The starting design is a 66-residue minibinder modelled against a peptidoglycan-binding-like domain-containing protein from Streptomyces.

Target sequence: MRLLTRTIVTLTAAAGLAAGSLTGASAGFAATAPAAHPAATSRTAVPLATVNLGLNATQAGYVQCWLKANWGYTGRIDGELGTNSWKAFQRNLRTHWGYTGAIDGEVGGGTVSALQRLLRNWGYTGAIDGIAGSGTQAAFKQFAGGCAGWC

Starting binder: GAEELEKKMKKVLKKYKGKKAEFLEKMLRSMIKYYKELEKDPKSSEEEIEKEKEAILKFLEQYSKQ

Computed backbone of the complex, before any changes:
């Protein structure tokens, strides 16, 4: 039995939720392109949206306090985990929780898998599957509560 | 072994108070518990055990710097 093997290997549901599914609603981006070949080289939309993964603003603010104190987050404590919050979180996840992707602020399957490894310390008992389901979100709320001391 | 890691944890935790200490202790005790489970499991390889030990030491190093 190899618990590390199960923990490490499973994943690659890259882009499970964040990247691919968001691009379908990008009508606004097409409107800003010049008339010629408007989508020809347009990359997927830069994630401008907040990705709180079930946290309310107070809980997300606690996470931001911890990110500011320990992981280089320089933005405001506004309760909205945007790109800069997630870049800081990805630095933590890369350092301690097996994240091997880019520090790009995108909450894809690799980011969520590493987050789930962290969240095993906060009550997560599900698979490391890169999908931020209800078990992941419940444990993330517990982790956020633990972060309050950095505020 | 695990006893050495617990001694290091206690030393690092002395630098923190209140909810910060609670946060770090919860994380470290959980990580050390998993490390102990790997040590006891006859199917665990020496590489798996050493990787978990190194992960705990890296965590301790992060928070020993203040």
């Amino acid at each position: 039995m190899r618990l590390l093997t199960r923990t490490i290997v499973t994943l690659t549901a890259a882009a499970g939720l964040a990247a691919g599914s968001l691009t379908g609603a990008s009508a606004g981006f097409a409107a800003t392109a010049p008339a010629a070949h408007p989508a020809a080289t347009s990359r997927t939309a830069v994630p401008l949206a907040t990705v709180n993964l079930g946290l309310n603003a107070t809980q997300a603010g606690y996470v931001q306090c911890w990110l500011k104190a320990n992981w280089g987050y320089t933005g405001r404590i506004d309760g909205e985990l945007g790109t800069n919050s997630w870049k800081a979180f990805q630095r933590n996840l890369r350092t301690h929780w097996g994240y091997t992707g880019a520090i790009d602020g995108e909450v894809g399957g690799g980011t969520v898998s590493a987050l789930q490894r962290l969240l095993r310390n906060w009550g997560y008992t599900g698979a490391i599957d890169g999908i931020a389901g209800s078990g992941t979100q419940a444990a993330f709320k517990q982790f956020a509560g633990g972060c309050a001391g950095w505020c | 072994g695990a006893e050495e890691l617990e001694k290091k944890m206690k030393k690092v935790l002395k630098k923190y108070k209140g909810k910060k200490a609670e946060f770090l202790e919860k994380m470290l005790r959980s990580m050390i518990k998993y490390y102990k489970e790997l040590e006891k499991d006859p199917k665990s390889s020496e590489e798996e055990i050493e990787k978990e030990k190194e992960a705990i030491l890296k965590f301790l190093e992060q928070y020993s710097k203040q």

The binder sits on a tryptophan-rich surface. On its second helix, Phe23 nestles among the target's Trp66, Trp122, Phe143, Gly146 and Trp150, Met27 and Met31 meet the target's Trp97, and Ser30 hydrogen-bonds to the target's Asn121. Its third helix reaches the target's Trp71, Thr95, His96 and Trp150.

All structures and outcomes here are computed predictions, with nothing measured in a laboratory. Each variant mutates the best binder so far, called the reference, and is compared with it.

## Variant 1

Problem: What does E39L, in helix 2, do to the starting design?

Solution: It is predicted to be neutral. Neither glutamate nor leucine holds a contact with the target, so the added hydrophobicity apparently goes unused.

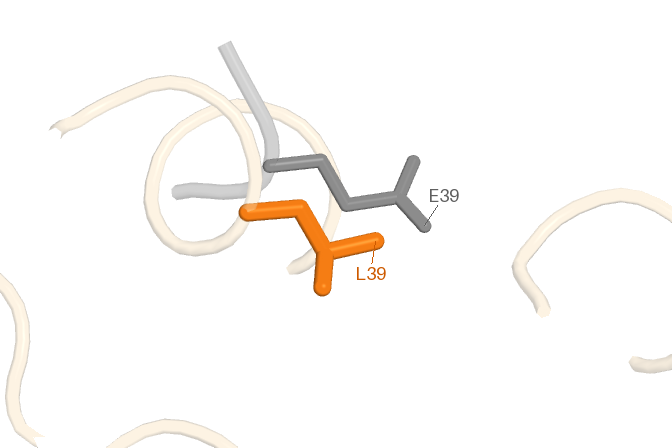
E39L, with no target residue near enough to draw; close-ups show old side chains in gray, new ones in orange and target residues in blue. Throughout, dashed lines are the polar contacts of just the one model drawn; the text counts only contacts that most of the models share.

## Variant 2

Problem: How does K19Q+K20L, in helix 2, fare?

Solution: Predicted binding is far weaker. In the reference, binder Lys20 rests on the target's Gly149 and Trp150, while Lys19 grazes that edge. The variant, with both positive charges gone, has no reliable pose, so neither mutation can be singled out.

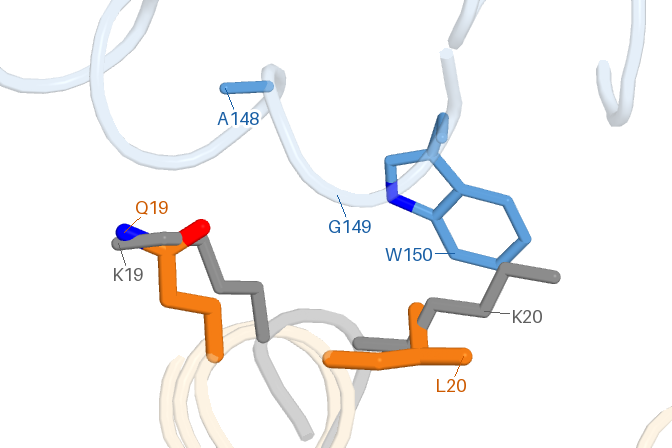
K19Q+K20L beside target Ala148, Gly149 and Trp150.

## Variant 3

Problem: Does K26R, which keeps the charge in helix 2, make a difference?

Solution: It is expected to enhance affinity. Like lysine, arginine lies against the target's Trp122, but it also hydrogen-bonds to the backbone of target Asn121. Its longer reach and flat guanidinium group plausibly let it do both. K26R enters the reference.

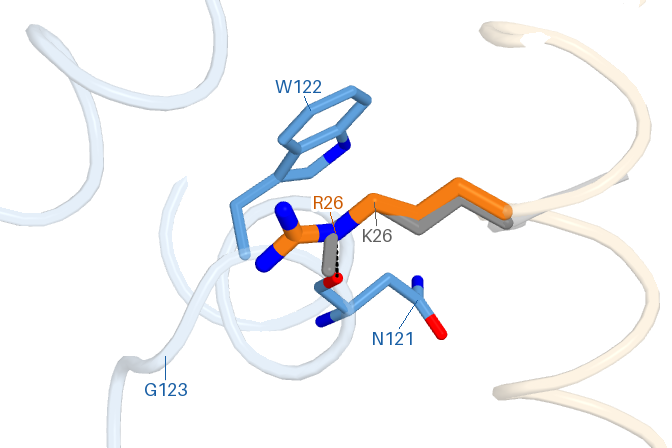
K26R with target Asn121, Trp122 and Gly123.

## Variant 4

Problem: What follows from F23S, in helix 2?

Solution: The modelled interface deteriorates sharply. Serine hydrogen-bonds to the target's Trp150 and Gly146 backbone, but probably cannot make up for the ring that filled the aromatic pocket. The binder shifts, its Arg26 loses the bond to target Asn121, and its Met27 moves from target Trp97 toward Trp66 and Phe143.

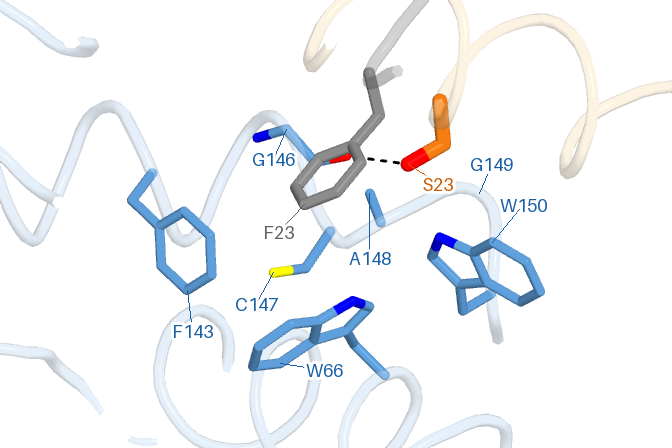
F23S among target Trp66, Phe143, Gly146, Cys147 and Trp150.

## Variant 5

Problem: What happens with E39L+E52N, in helices 2 and 3?

Solution: This variant scores below the reference. The pose moves, and binder Asn52 touches the target's Leu11, outside the main site. E39L alone was neutral on the starting design, so E52N is the likelier cause, though the contacts do not show why.

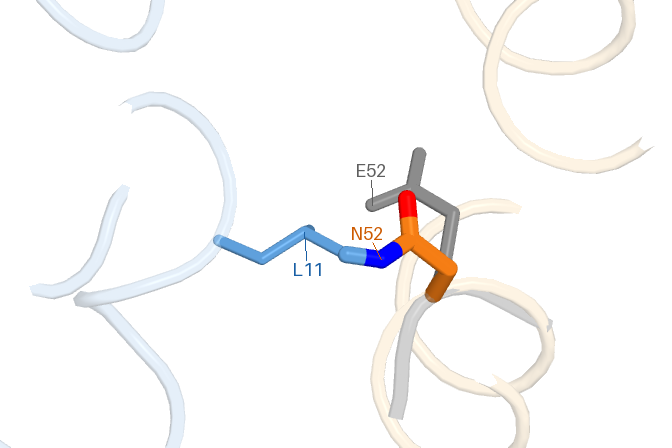
E52N near target Leu11, with the old binder laid onto the new pose.

## Variant 6

Problem: How does K19R+R26S, in helix 2, affect the prediction?

Solution: It is expected to reduce affinity greatly. Binder Ser26 loses the bond to target Asn121 and scarcely reaches Trp122. Binder Arg19 only brushes the target's Gly149, which lysine rested against. Both losses may contribute.

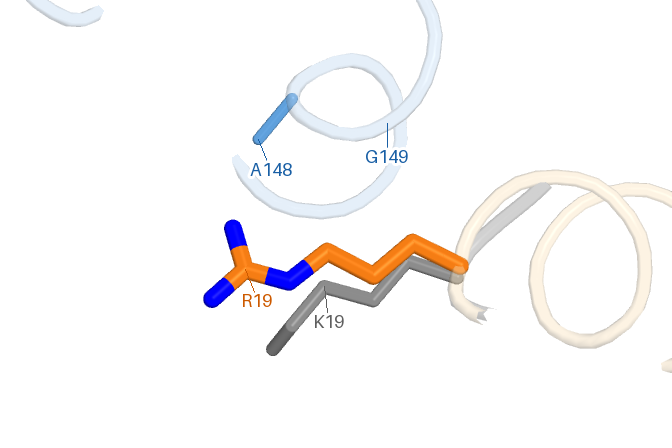
K19R near target Ala148 and Gly149, with the old binder laid onto the new pose.

## Variant 7

Problem: What comes of E22A+Y34S, which shortens two side chains in helix 2?

Solution: The modelled interface improves, and both mutations join the reference. Neither position engages the target steadily before or after, so the contacts leave the gain unexplained and the credit undivided.

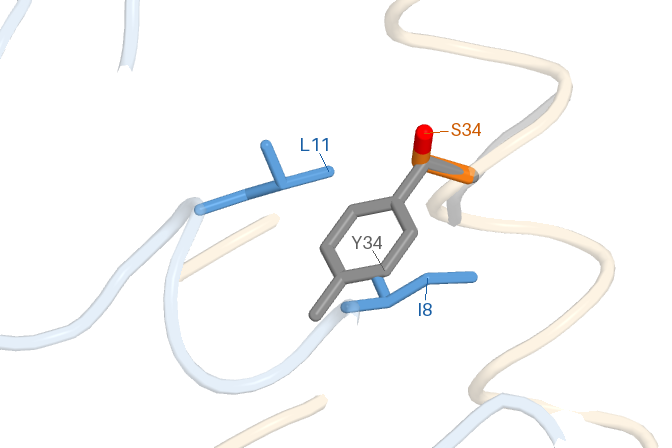
Y34S with target Ile8 and Leu11, the old binder laid onto the new pose.

## Variant 8

Problem: How does R26M+E52F, in helices 2 and 3, compare?

Solution: It scores far below the reference. Binder Met26 still covers the target's Trp122, but its side chain cannot donate a hydrogen bond to Asn121. Binder Phe52 finds Arg2 and Leu3 at the target's N-terminus, with no evident benefit. Either mutation could carry the cost.

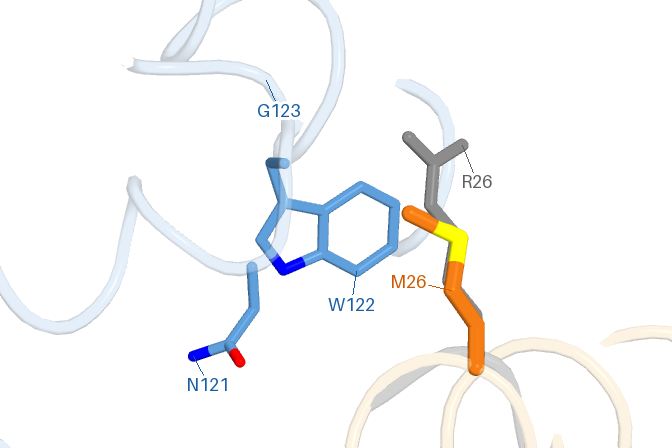
R26M with target Asn121, Trp122 and Gly123.

## Variant 9

Problem: What is the effect of Y16W, in the loop before helix 2?

Solution: Predicted binding is essentially unchanged, and the reference stays. The pose shifts, but tryptophan leans on the target's Trp150 as tyrosine did, suggesting that either ring serves.

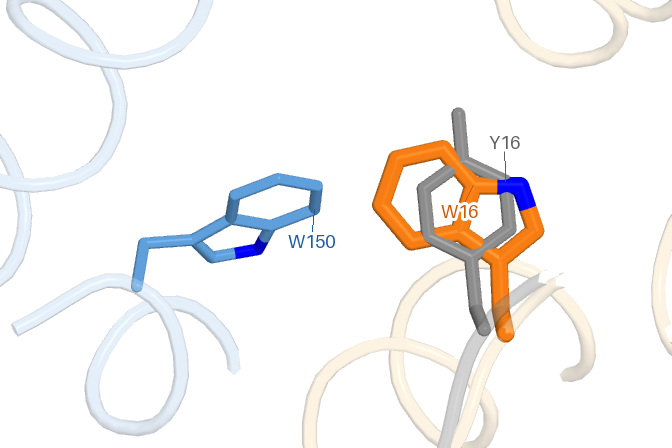
Y16W beside target Trp150.

## Variant 10

Problem: What does K20V+K51N, in helices 2 and 3, do?

Solution: The pair is predicted to be neutral and is not kept. Binder Val20 preserves the packing against target Gly149 and Trp150, while position 51 stays off the interface.

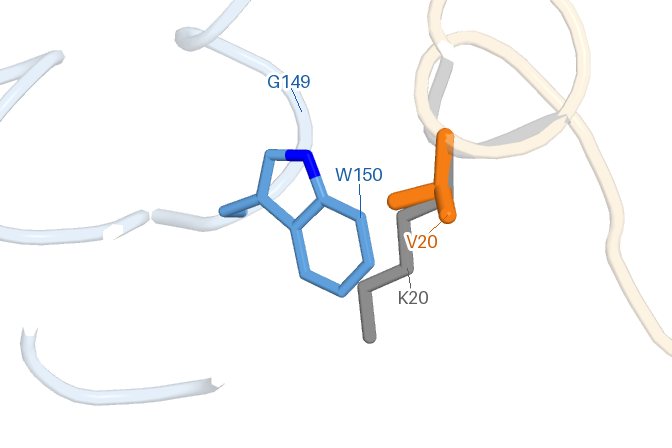
K20V with target Gly149 and Trp150.

## Variant 11

Problem: How does the model respond to M27R+L38V, in helix 2?

Solution: The pair is predicted to be strongly deleterious, and no trustworthy pose emerges. Binder Met27 had fitted among the target's Trp97, Asn121 and Trp122, where a charge may be hard to bury. Binder Leu38 had no lasting target contact, but valine is a poorer helix former and could also contribute.

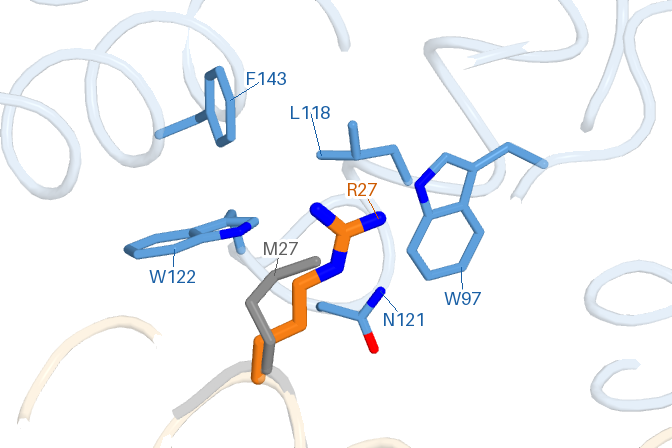
M27R laid onto the earlier pose, among target Trp97, Leu118, Asn121, Trp122 and Phe143.

## Variant 12

Problem: What results from D41Y+E52R, in the loop after helix 2 and in helix 3?

Solution: Predicted binding is weaker. Neither position contacts the target steadily before or after, yet binder Lys58 loses its hydrogen bond to the backbone of target Thr95. The effect may therefore be indirect.

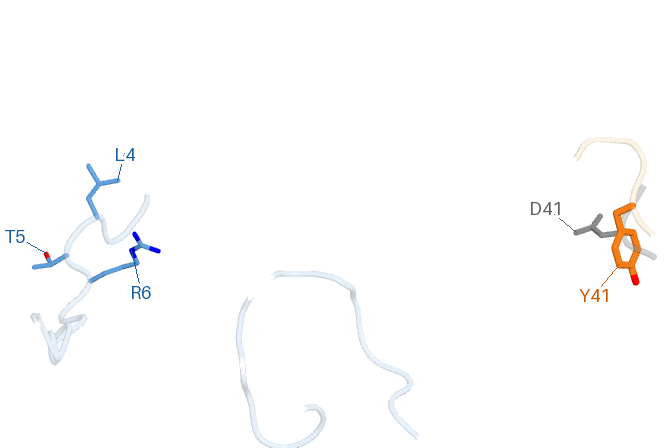
D41Y with target Leu4, Thr5 and Arg6.

## Variant 13

Problem: What does K20V do on its own?

Solution: It scores level with the reference, which is retained. Despite a shifted pose, valine still meets the target's Gly149 and Trp150. Lysine's contribution here thus seems to come from its hydrocarbon portion more than its charge.

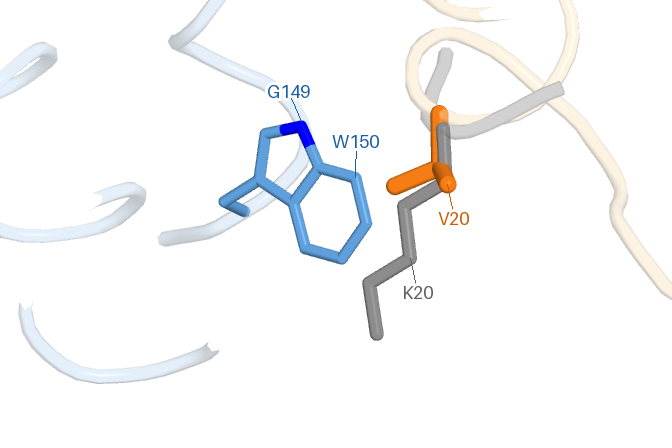
K20V alone, against target Gly149 and Trp150.

## Variant 14

Problem: What happens when Y16W is paired with a helix 3 mutation in Y16W+A55R?

Solution: Predicted binding is stronger, and both mutations are carried forward. Binder Ala55 made no steady contact, whereas arginine hydrogen-bonds to the backbone of target His96 and lies against Trp97. Binder Lys58 also gains packing on that histidine, and Trp16 stays on target Trp150. Since Y16W alone was neutral, A55R probably drives the gain, pairing a backbone bond with a tryptophan contact much as Arg26 does.

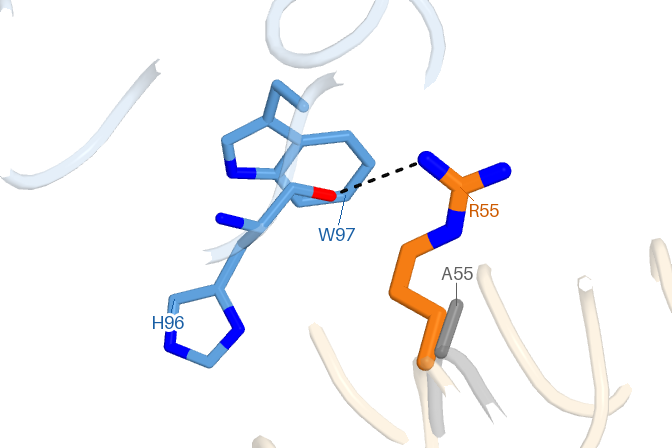
A55R with target His96 and Trp97.

## Variant 15

Problem: How does F23L, a hydrophobic exchange in helix 2, turn out?

Solution: It scores far below the reference. Leucine reaches most of the same pocket but misses the target's Cys147, and binder Lys20 leaves target Gly149. New contacts elsewhere, including binder Gln66 bonding to target Asn70, do not compensate. Together with F23S, this suggests that the pocket needs a large, flat ring.

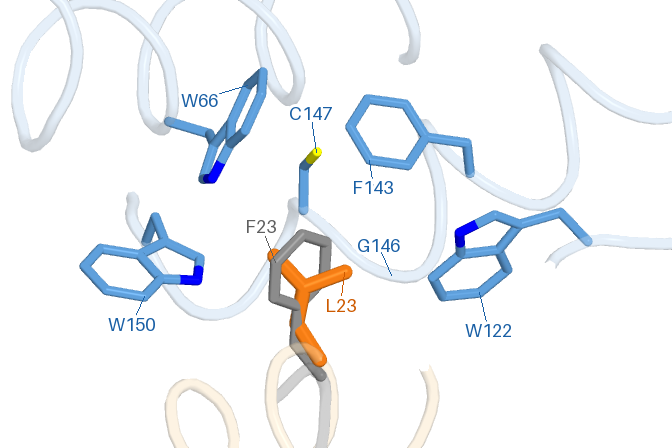
F23L among target Trp66, Trp122, Phe143, Gly146, Cys147 and Trp150.

## Variant 16

Problem: What is expected of K20Y+R26I, in helix 2?

Solution: The modelled interface deteriorates markedly. Binder Tyr20 keeps the contacts with target Gly149 and Trp150. Binder Ile26 touches target Trp122 but loses the Asn121 bond, as serine and methionine did. That recurring loss is a likely contributor, although each replacement came with a second mutation.

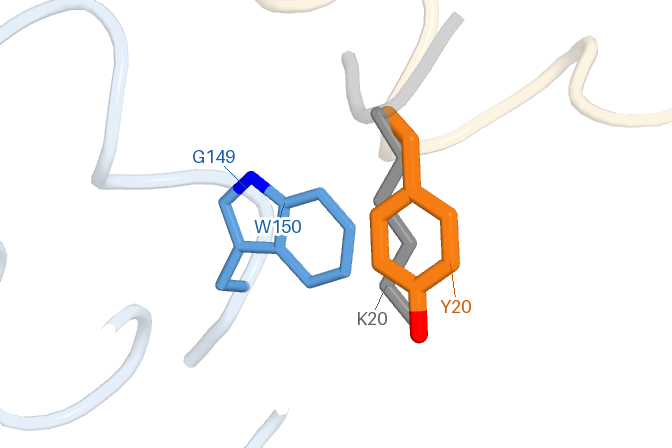
K20Y with target Gly149 and Trp150.

## Variant 17

Problem: What does K58P do in helix 3?

Solution: It is expected to reduce affinity. Lysine hydrogen-bonded to the backbone of target Thr95 and lay along Thr95 and His96, whereas proline only skims His96. Proline may also distort the helix.

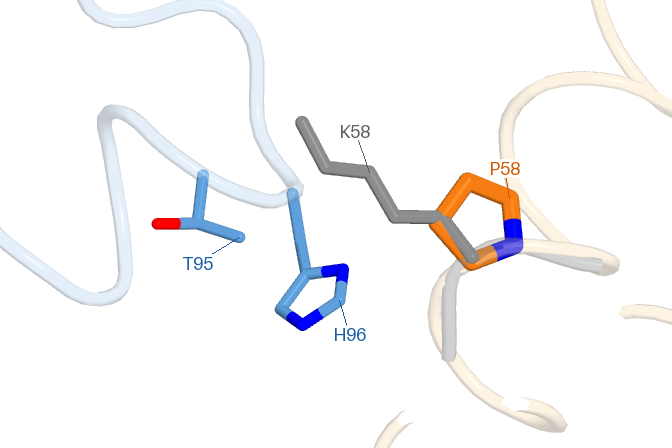
K58P with target Thr95 and His96.

## The resulting design

The best design is variant 14, carrying Y16W+E22A+K26R+Y34S+A55R. It scores far above the start, and its interface is predicted with confidence.

Final binder: GAEELEKKMKKVLKKWKGKKAAFLERMLRSMIKSYKELEKDPKSSEEEIEKEKERILKFLEQYSKQ

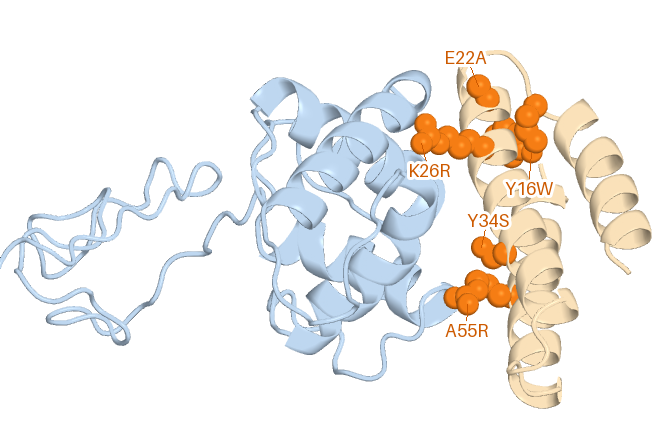
The whole final complex, with the target pale blue, the binder pale orange and the changed side chains as orange spheres.

The predictions favor an aromatic and hydrophobic core: binder Phe23 in the pocket lined by target Trp66, Trp122, Phe143 and Trp150, with binder Met27 and Met31 against target Trp97. Around it they favor long, positive side chains that both pack and bond to the target's backbone: Arg26 to target Asn121, Arg55 to target His96 and Lys58 to target Thr95. Binder Ser30, Phe59, Gln62 and Tyr63 also contribute contacts but were never varied.

The edge at target Trp150 looks more tolerant, accepting tyrosine or tryptophan at binder position 16 and lysine or valine at 20. The predictions argue against shrinking binder Phe23 or placing proline at 58. Less firmly, because the mutations came in pairs, they also argue against replacing Arg26, putting a charge at 27, changing Lys19 or altering Glu52.